Changing an antibody Fv against SipL

The target is the SipL SPOCS domain-containing protein from Anoxybacillus: MKFDHERLTMYVGIAGRDEFPSCPLAYKQFTVTEKLIVPKIKPDIEKVIKVMAAVHIHDAKIISSPYDSKILVNGHIKQIIMYTAKKLDQPVHTFHSSASFCEMIILPSDICLSHIKVESFLEDMHIFHETARKVHICKVVCLVVTEEEKCCS

The starting Fv, numbered sequentially along each chain: VH: QVQLVESGPALVKPTQTLTLTCSFSGFSLKSERVLLSWIRQPPGKALEWLALINWDDDKFYSSSLKTRLTISKDTSKSQVVLTMTNMDPVDTATYYCARVRRIRGSSKLTIDLWGRGTLVTVSS VL: QPVLTQPPSASGTPGQRVTISCSGSSSNFGDYGVSWYQQVPGTAPKLLIYGDDKRPSGVPDRFSGSKSATSASLAISGLQSEDEADYYCAAHESFLFAKAVFGGGTKLTVL

This is the structural model for those sequences.
Amino acid sequence: MKFDHERLTMYVGIAGRDEFPSCPLAYKQFTVTEKLIVPKIKPDIEKVIKVMAAVHIHDAKIISSPYDSKILVNGHIKQIIMYTAKKLDQPVHTFHSSASFCEMIILPSDICLSHIKVESFLEDMHIFHETARKVHICKVVCLVVTEEEKCCS
Amino acid sequence: QVQLVESGPALVKPTQTLTLTCSFSGFSLKSERVLLSWIRQPPGKALEWLALINWDDDKFYSSSLKTRLTISKDTSKSQVVLTMTNMDPVDTATYYCARVRRIRGSSKLTIDLWGRGTLVTVSS
Amino acid sequence: QPVLTQPPSASGTPGQRVTISCSGSSSNFGDYGVSWYQQVPGTAPKLLIYGDDKRPSGVPDRFSGSKSATSASLAISGLQSEDEADYYCAAHESFLFAKAVFGGGTKLTVL
């Protein structure tokens, strides 16, 4: 079930269910939450009509430890909020933000570490219109570890 | 069979309006979450991005040409249509329909399918 | 004018390795990927490299790609006569518009 504004707000960038690997080696789901204020030079929000988001991985580093091998993933999420202003003749306005993340995924033992890859998926997101100038955005990110191809023989 | 087929070729006089249709088959914009783009190539010159439409009917245009371009789709006919007003001899080019896809597991994009292209000639 | 800069021509002999460069600004080469296209004259472009360094099915492993903050490179090892074509780099600048910007193309001649 979605909120009332969901019928009036479009979310772009959410991965399709068919895009997720069926047998990942490991995965991690986490939230990235932000409160954003419309830039001072832009008008007040009447209605958020679209939220677009993209997940970017910058770096993934394998770390050894006494118990498990881990992969440390650095990245960020860019988002664009598109809204209508509180005026009859106001055109659609947009503003941008970015949020960084750094997440650790514990890897199973018995895998070939030289041929793994990390994929990112925006699993879901939701925006709350808090005030005329403030929104709250929640995003669910899924990082998935898979095997690229045949490991070293 | 997965393909893109542009209408034409076309011969247009200066100031006339060009209408190009891209017929797509073997895939759905919505189910595959793909976009269709128009790209042109003047003879012996580089590729130039023109416009794009996604499965949710969002439309995007080249900033330098946006006052002359209109893109639309008819999902029931599996067609995307580009209209370009006030044609000029410098607009003579091969016009391509192209499919844009997000690469699985990332936010990176690519054009993974091109139409054959259609020659549009603008002459007085 | 093309947004990305490529050398207008390149050449090599069969069996050699050839590298084609593609340069731009950091805004051109954001996080949205670089692709390379091969175009035989009179035909549509064909995808060779996507996502900076990946090959689609059917593209030989002698084609490889790489990317830095402001440049990208296509390498062709074991050059063959059928590799004679025009090569274009493309970058996607913005998630919002899915806009592609293209290089001017490089004509590769196999001597």

All structures and binding effects here are computer predictions, not measurements.

What does VH D56I/S107R do to the starting design, our first template? Predicted affinity decreases sharply, and no reliable pose emerges. D56 lay against the target's M10, while S107 touched its A54 and hydrogen-bonded to its V55 backbone. Arginine may be too long for that spot, though either change could be responsible.

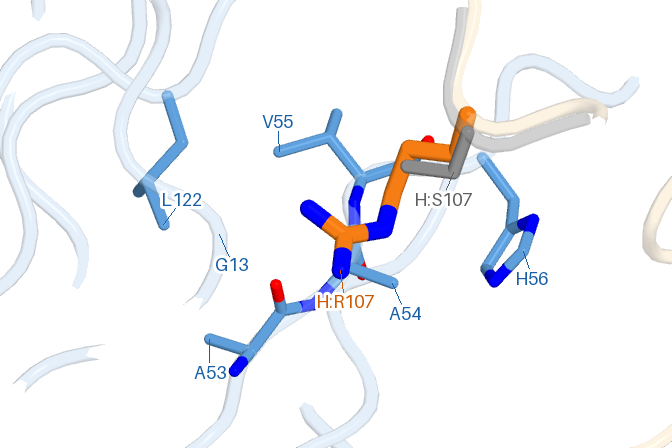
VH S107R overlaid on the template's pose near target A54, V55 and H56, with the old side chain gray, the new one orange and target residues blue. Here and below, any dashes link polar atoms that lie close in one sampled model; the text follows the consensus of the predictions, so the two can differ.

How does VH K30S with VL F95P fare? It brings a predicted loss. Neither residue at VH 30 holds a steady contact. F95 covered the target's M52, A53 and A54, but the smaller proline reaches only A54. The pose also shifts, separating VH R104 from target E119 and VH G105 from target S120.

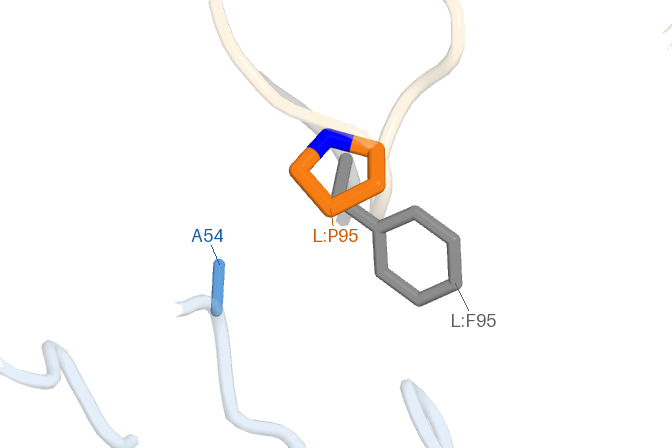
VL F95P beside target A54, with the old binder overlaid on the new pose.

What about VH D58Y with VL F95W? The predicted loss is large, with no dependable placement of the Fv. Tyrosine cannot keep D58's salt bridge to the target's K50, and tryptophan may crowd the nonpolar patch that F95 occupied.

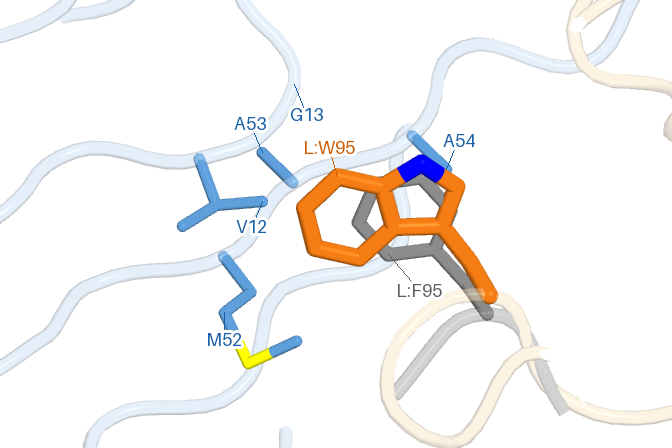
VL F95W overlaid on the template's pose near target M52, A53 and A54.

What happens with VL K54E? Predicted affinity holds about level, and the template stays. The lysine had no stable partner, and the glutamate, although opposite in charge to the target's K117, only grazes it.

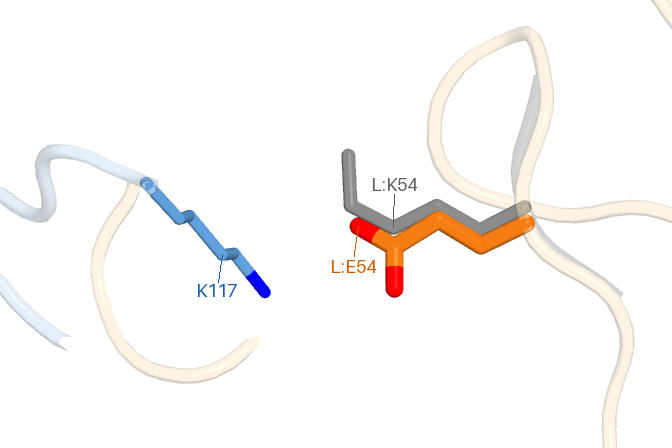
VL K54E beside target K117.

And VH R102L/G105N? Predicted affinity decreases steeply, leaving the pose uncertain. Leucine gives up R102's salt bridge to the target's E19. G105 bonded backbone to backbone with target S120, a close approach that may leave little room for a side chain.

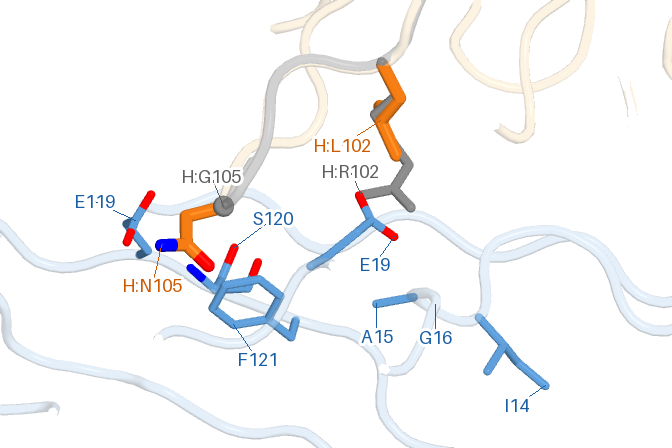
VH R102L/G105N overlaid on the template's pose near target E19, E119 and S120.

What follows from VH S31T/S106T? Predicted affinity hardly moves, so neither change is kept. VH 31 stays off the target, and VH 106 skims target S120 as either serine or threonine. The added methyl groups seem to find little to do.

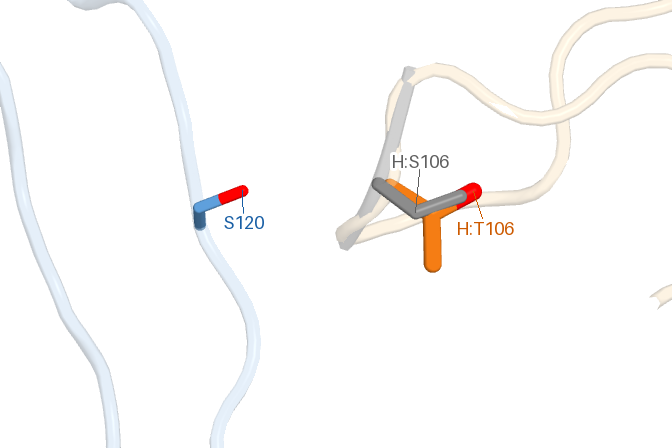
VH S106T beside target S120.

How does VH G105N behave with VL Y32K? This mutant shows a large predicted loss and cannot be placed reliably. It again replaces the glycine next to target S120, and it also removes the aromatic ring that rested on target H56. Their effects cannot be separated.

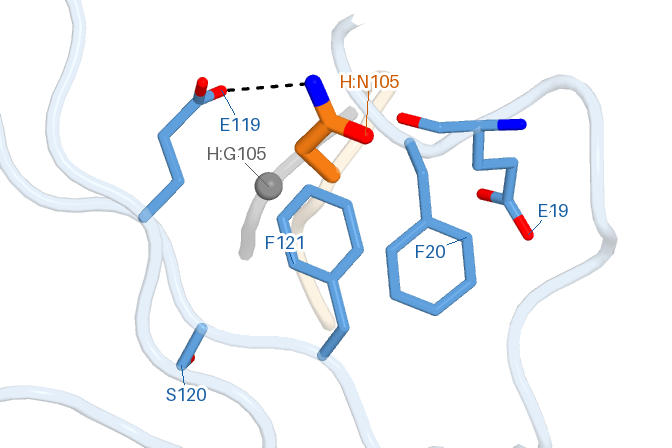
VH G105N near target E119, S120 and F121.

What does VL F97Y do? Predicted affinity is essentially unchanged, and the template stands. Neither ring makes a lasting target contact in this setting, so the new hydroxyl has no steady partner there.

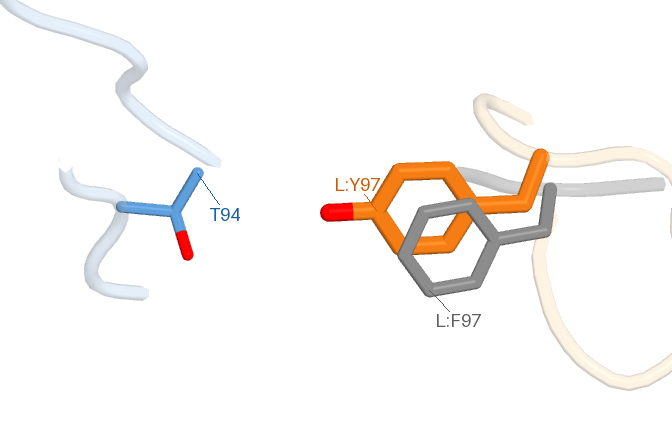
VL F97Y near target T94.

Where does VH D58A with VL D31L lead? To a large predicted loss, without a trustworthy pose. Both changes remove a carboxylate: D58 paired with the target's K50, while D31 touched its H56 and hydrogen-bonded to its H76. Nonpolar side chains cannot supply that salt bridge or side-chain hydrogen bond.

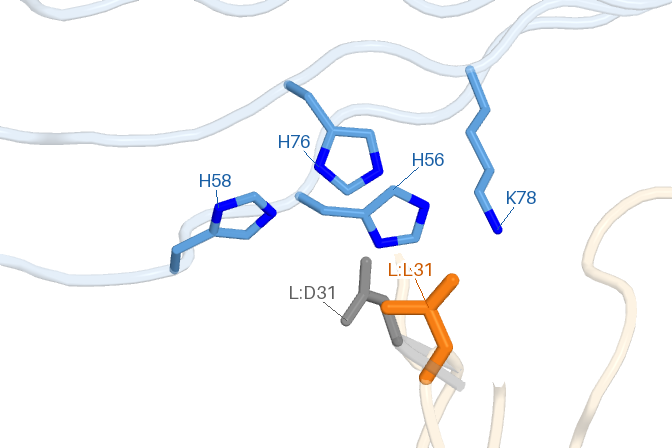
VL D31L overlaid on the template's pose near target H56, H76 and K78.

What about VH G105S with VL F95R? Predicted affinity decreases greatly, and the model settles on no clear pose. Serine adds bulk at the backbone link to target S120, and arginine brings charge to the nonpolar patch around target M52 and A54. Either could be costly.

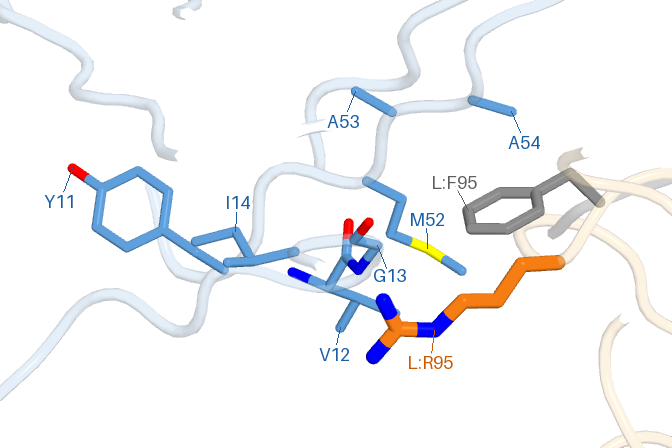
VL F95R overlaid on the template's pose near target V12, M52 and A54.

How does VH K108Y with VL K54E fare? Predicted affinity increases, and this mutant becomes the template. K108 had no steady contact, whereas tyrosine lies against the target's H56 and hydrogen-bonds to it. E54 now forms a salt bridge with target K117. Meanwhile VL Y32 leaves target H56, and VL D31 loses its hydrogen bonds to target H56 and H76. Since K54E alone made little difference, the tyrosine probably matters, perhaps in concert with the glutamate.

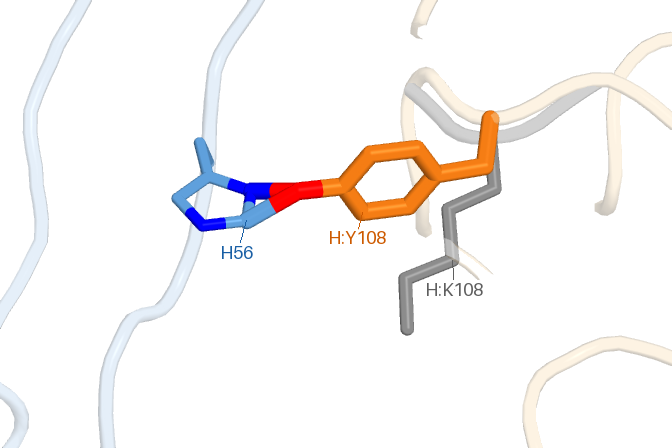
VH K108Y beside target H56.

What comes of VH R102H with VL G30H? Predicted affinity stays much the same, so the template is retained. The salt bridge from VH 102 to target E19 fades to a faint touch, and VH Y108 loses its hydrogen bond to target H56. New contacts may compensate: VL H30 meets target H58, and VL D31 and E93 pair with target K78.

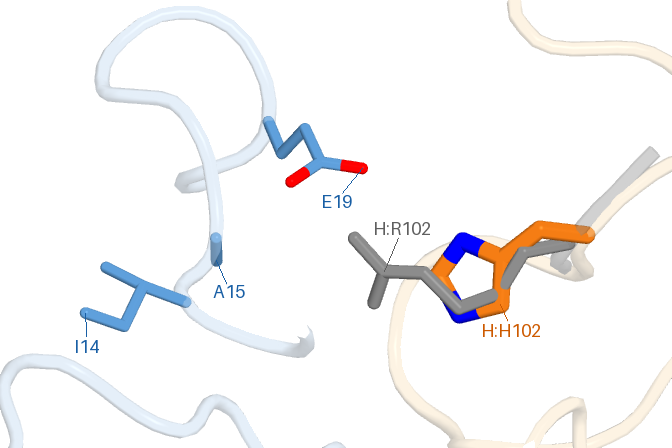
VH R102H near target I14, A15 and E19.

And VH R102Y/S107E? The result is a large predicted loss with no credible pose. The arginine's pairing with target E19 goes, but the previous mutant tolerated that. This casts suspicion on the tyrosine's bulk or on the glutamate, placed where a small serine bonded to the target's V55 backbone.

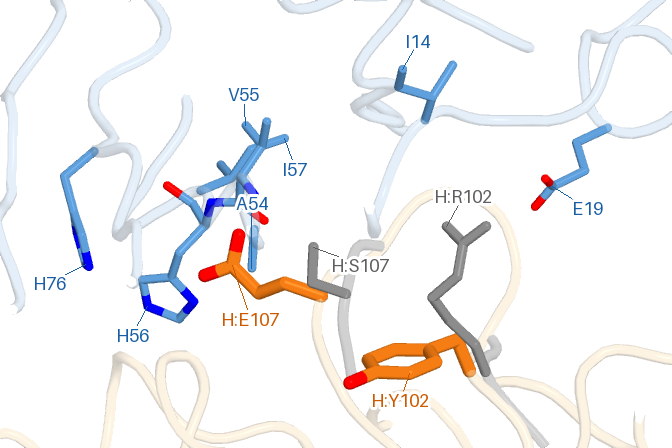
VH R102Y/S107E overlaid on the template's pose near target E19, A54 and V55.

What does VH S107I with VL L96F do? Predicted affinity decreases markedly, and the binding mode is unresolved. Isoleucine lacks the serine's hydroxyl for bonding to target V55. L96 nestled among target M52, A53, A54, K78 and I80, where a rigid ring may fit poorly.

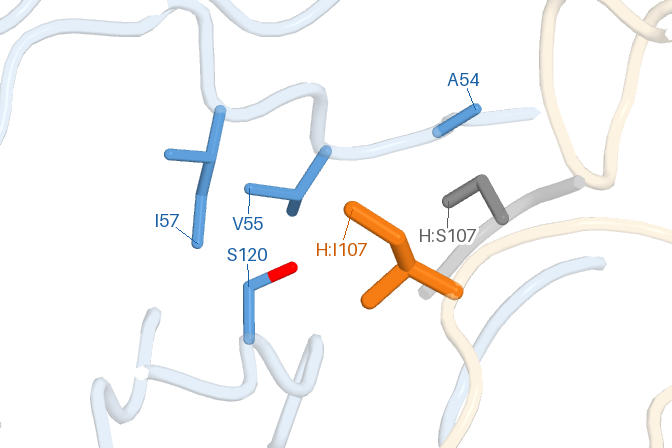
VH S107I overlaid on the template's pose near target A54, V55 and I57.

How about VH D58L with VL G30Y? There is no clear predicted gain or loss, and neither change is adopted. Leucine drops the salt bridge to target K50, while tyrosine reaches target H58 and VL D31 engages target H76 and K78. The D58 bridge thus appears dispensable, at least alongside these new contacts.

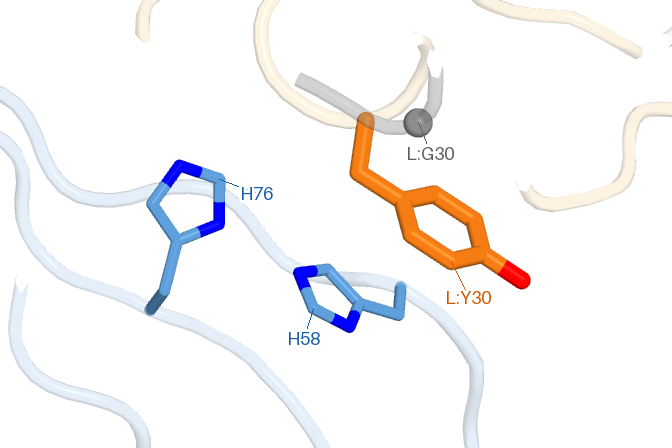
VL G30Y near target H58 and H76, with the old binder overlaid on the new pose.

What happens when VH S106T joins VL F97Y? The pair gives a predicted gain and becomes the template. T106 only brushes target S120, as serine did. By this stage F97 already touches target I80, and tyrosine keeps that contact while reaching target H96 and hydrogen-bonding to it. Both changes appeared in neutral mutants earlier, so the benefit may depend on their combination or on the updated template.

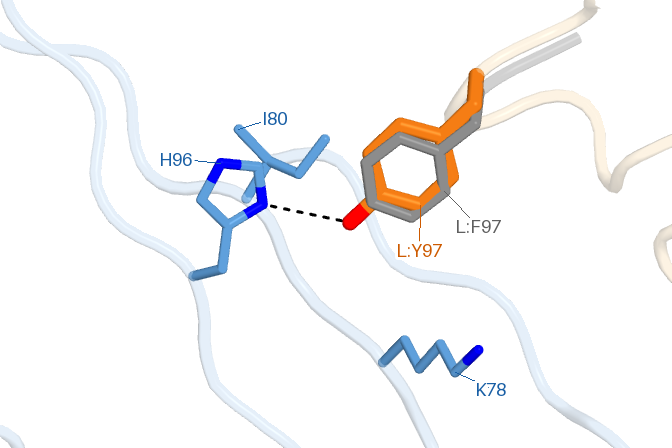
VL F97Y near target K78, I80 and H96.

What does VH W55F do? Predicted affinity increases, and the change is kept. Tryptophan made only glancing contact with the target's M1, while phenylalanine settles against its M1, M10 and V12. VH E32 also meets target V12 and hydrogen-bonds to the backbones of target M1 and G13, although VH D56 leaves M1. The smaller ring probably lets these surfaces fit more closely.

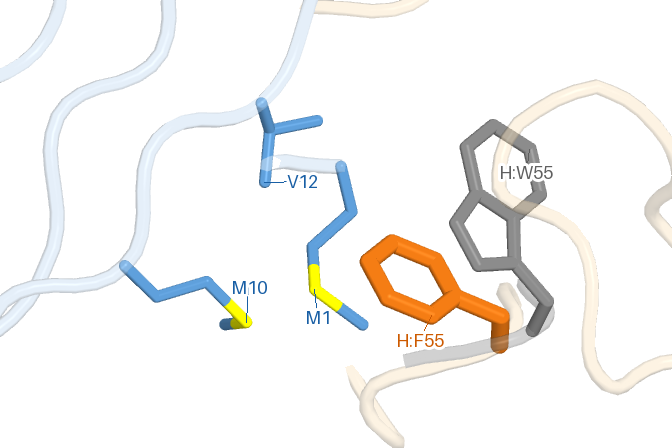
VH W55F beside target M1, M10 and V12.

The best design carries VH W55F/S106T/K108Y and VL K54E/F97Y, with a confidently modelled interface and a large predicted gain over the start: VH: QVQLVESGPALVKPTQTLTLTCSFSGFSLKSERVLLSWIRQPPGKALEWLALINFDDDKFYSSSLKTRLTISKDTSKSQVVLTMTNMDPVDTATYYCARVRRIRGTSYLTIDLWGRGTLVTVSS VL: QPVLTQPPSASGTPGQRVTISCSGSSSNFGDYGVSWYQQVPGTAPKLLIYGDDERPSGVPDRFSGSKSATSASLAISGLQSEDEADYYCAAHESFLYAKAVFGGGTKLTVL

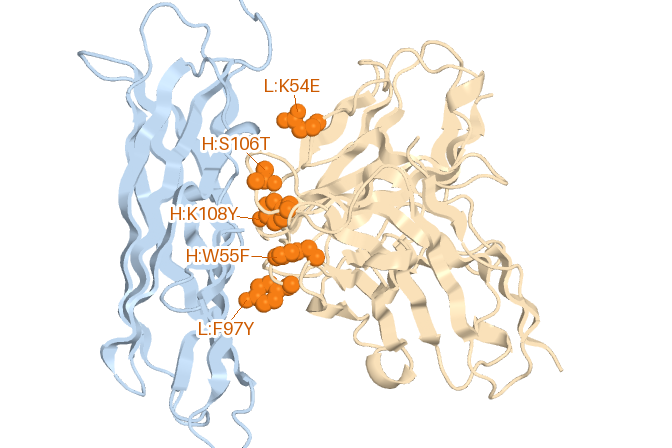
The final complex, with the target pale blue, the Fv pale orange and the changed side chains as orange spheres.

So what does this target want from a binder? The predictions favor well-fitted nonpolar side chains on its exposed strands: phenylalanine at VH 55 against target M10 and V12, and VL F95 and L96 over target M52 and A54. Tyrosine suits VH 108 beside target H56, and VL 97 beside target I80, although the latter's hydrogen bond to target H96 does not persist in the final model.

Around these, they favor complementary charge: VH R33, R102 and R104 facing the target's acidic D18, E19 and E119, VH D56 and D58 facing its K50, and VL E54 facing its K117. The bridges from R102 and D58 could each be given up in a mutant that gained contacts elsewhere.

Finally, they favor small residues where the Fv meets the target's backbone, namely VH G105 at target S120 and VH S107 at target V55. Avoid enlarging those two or replacing VL F95. Every mutant that did so showed a predicted loss, though always in company with another change.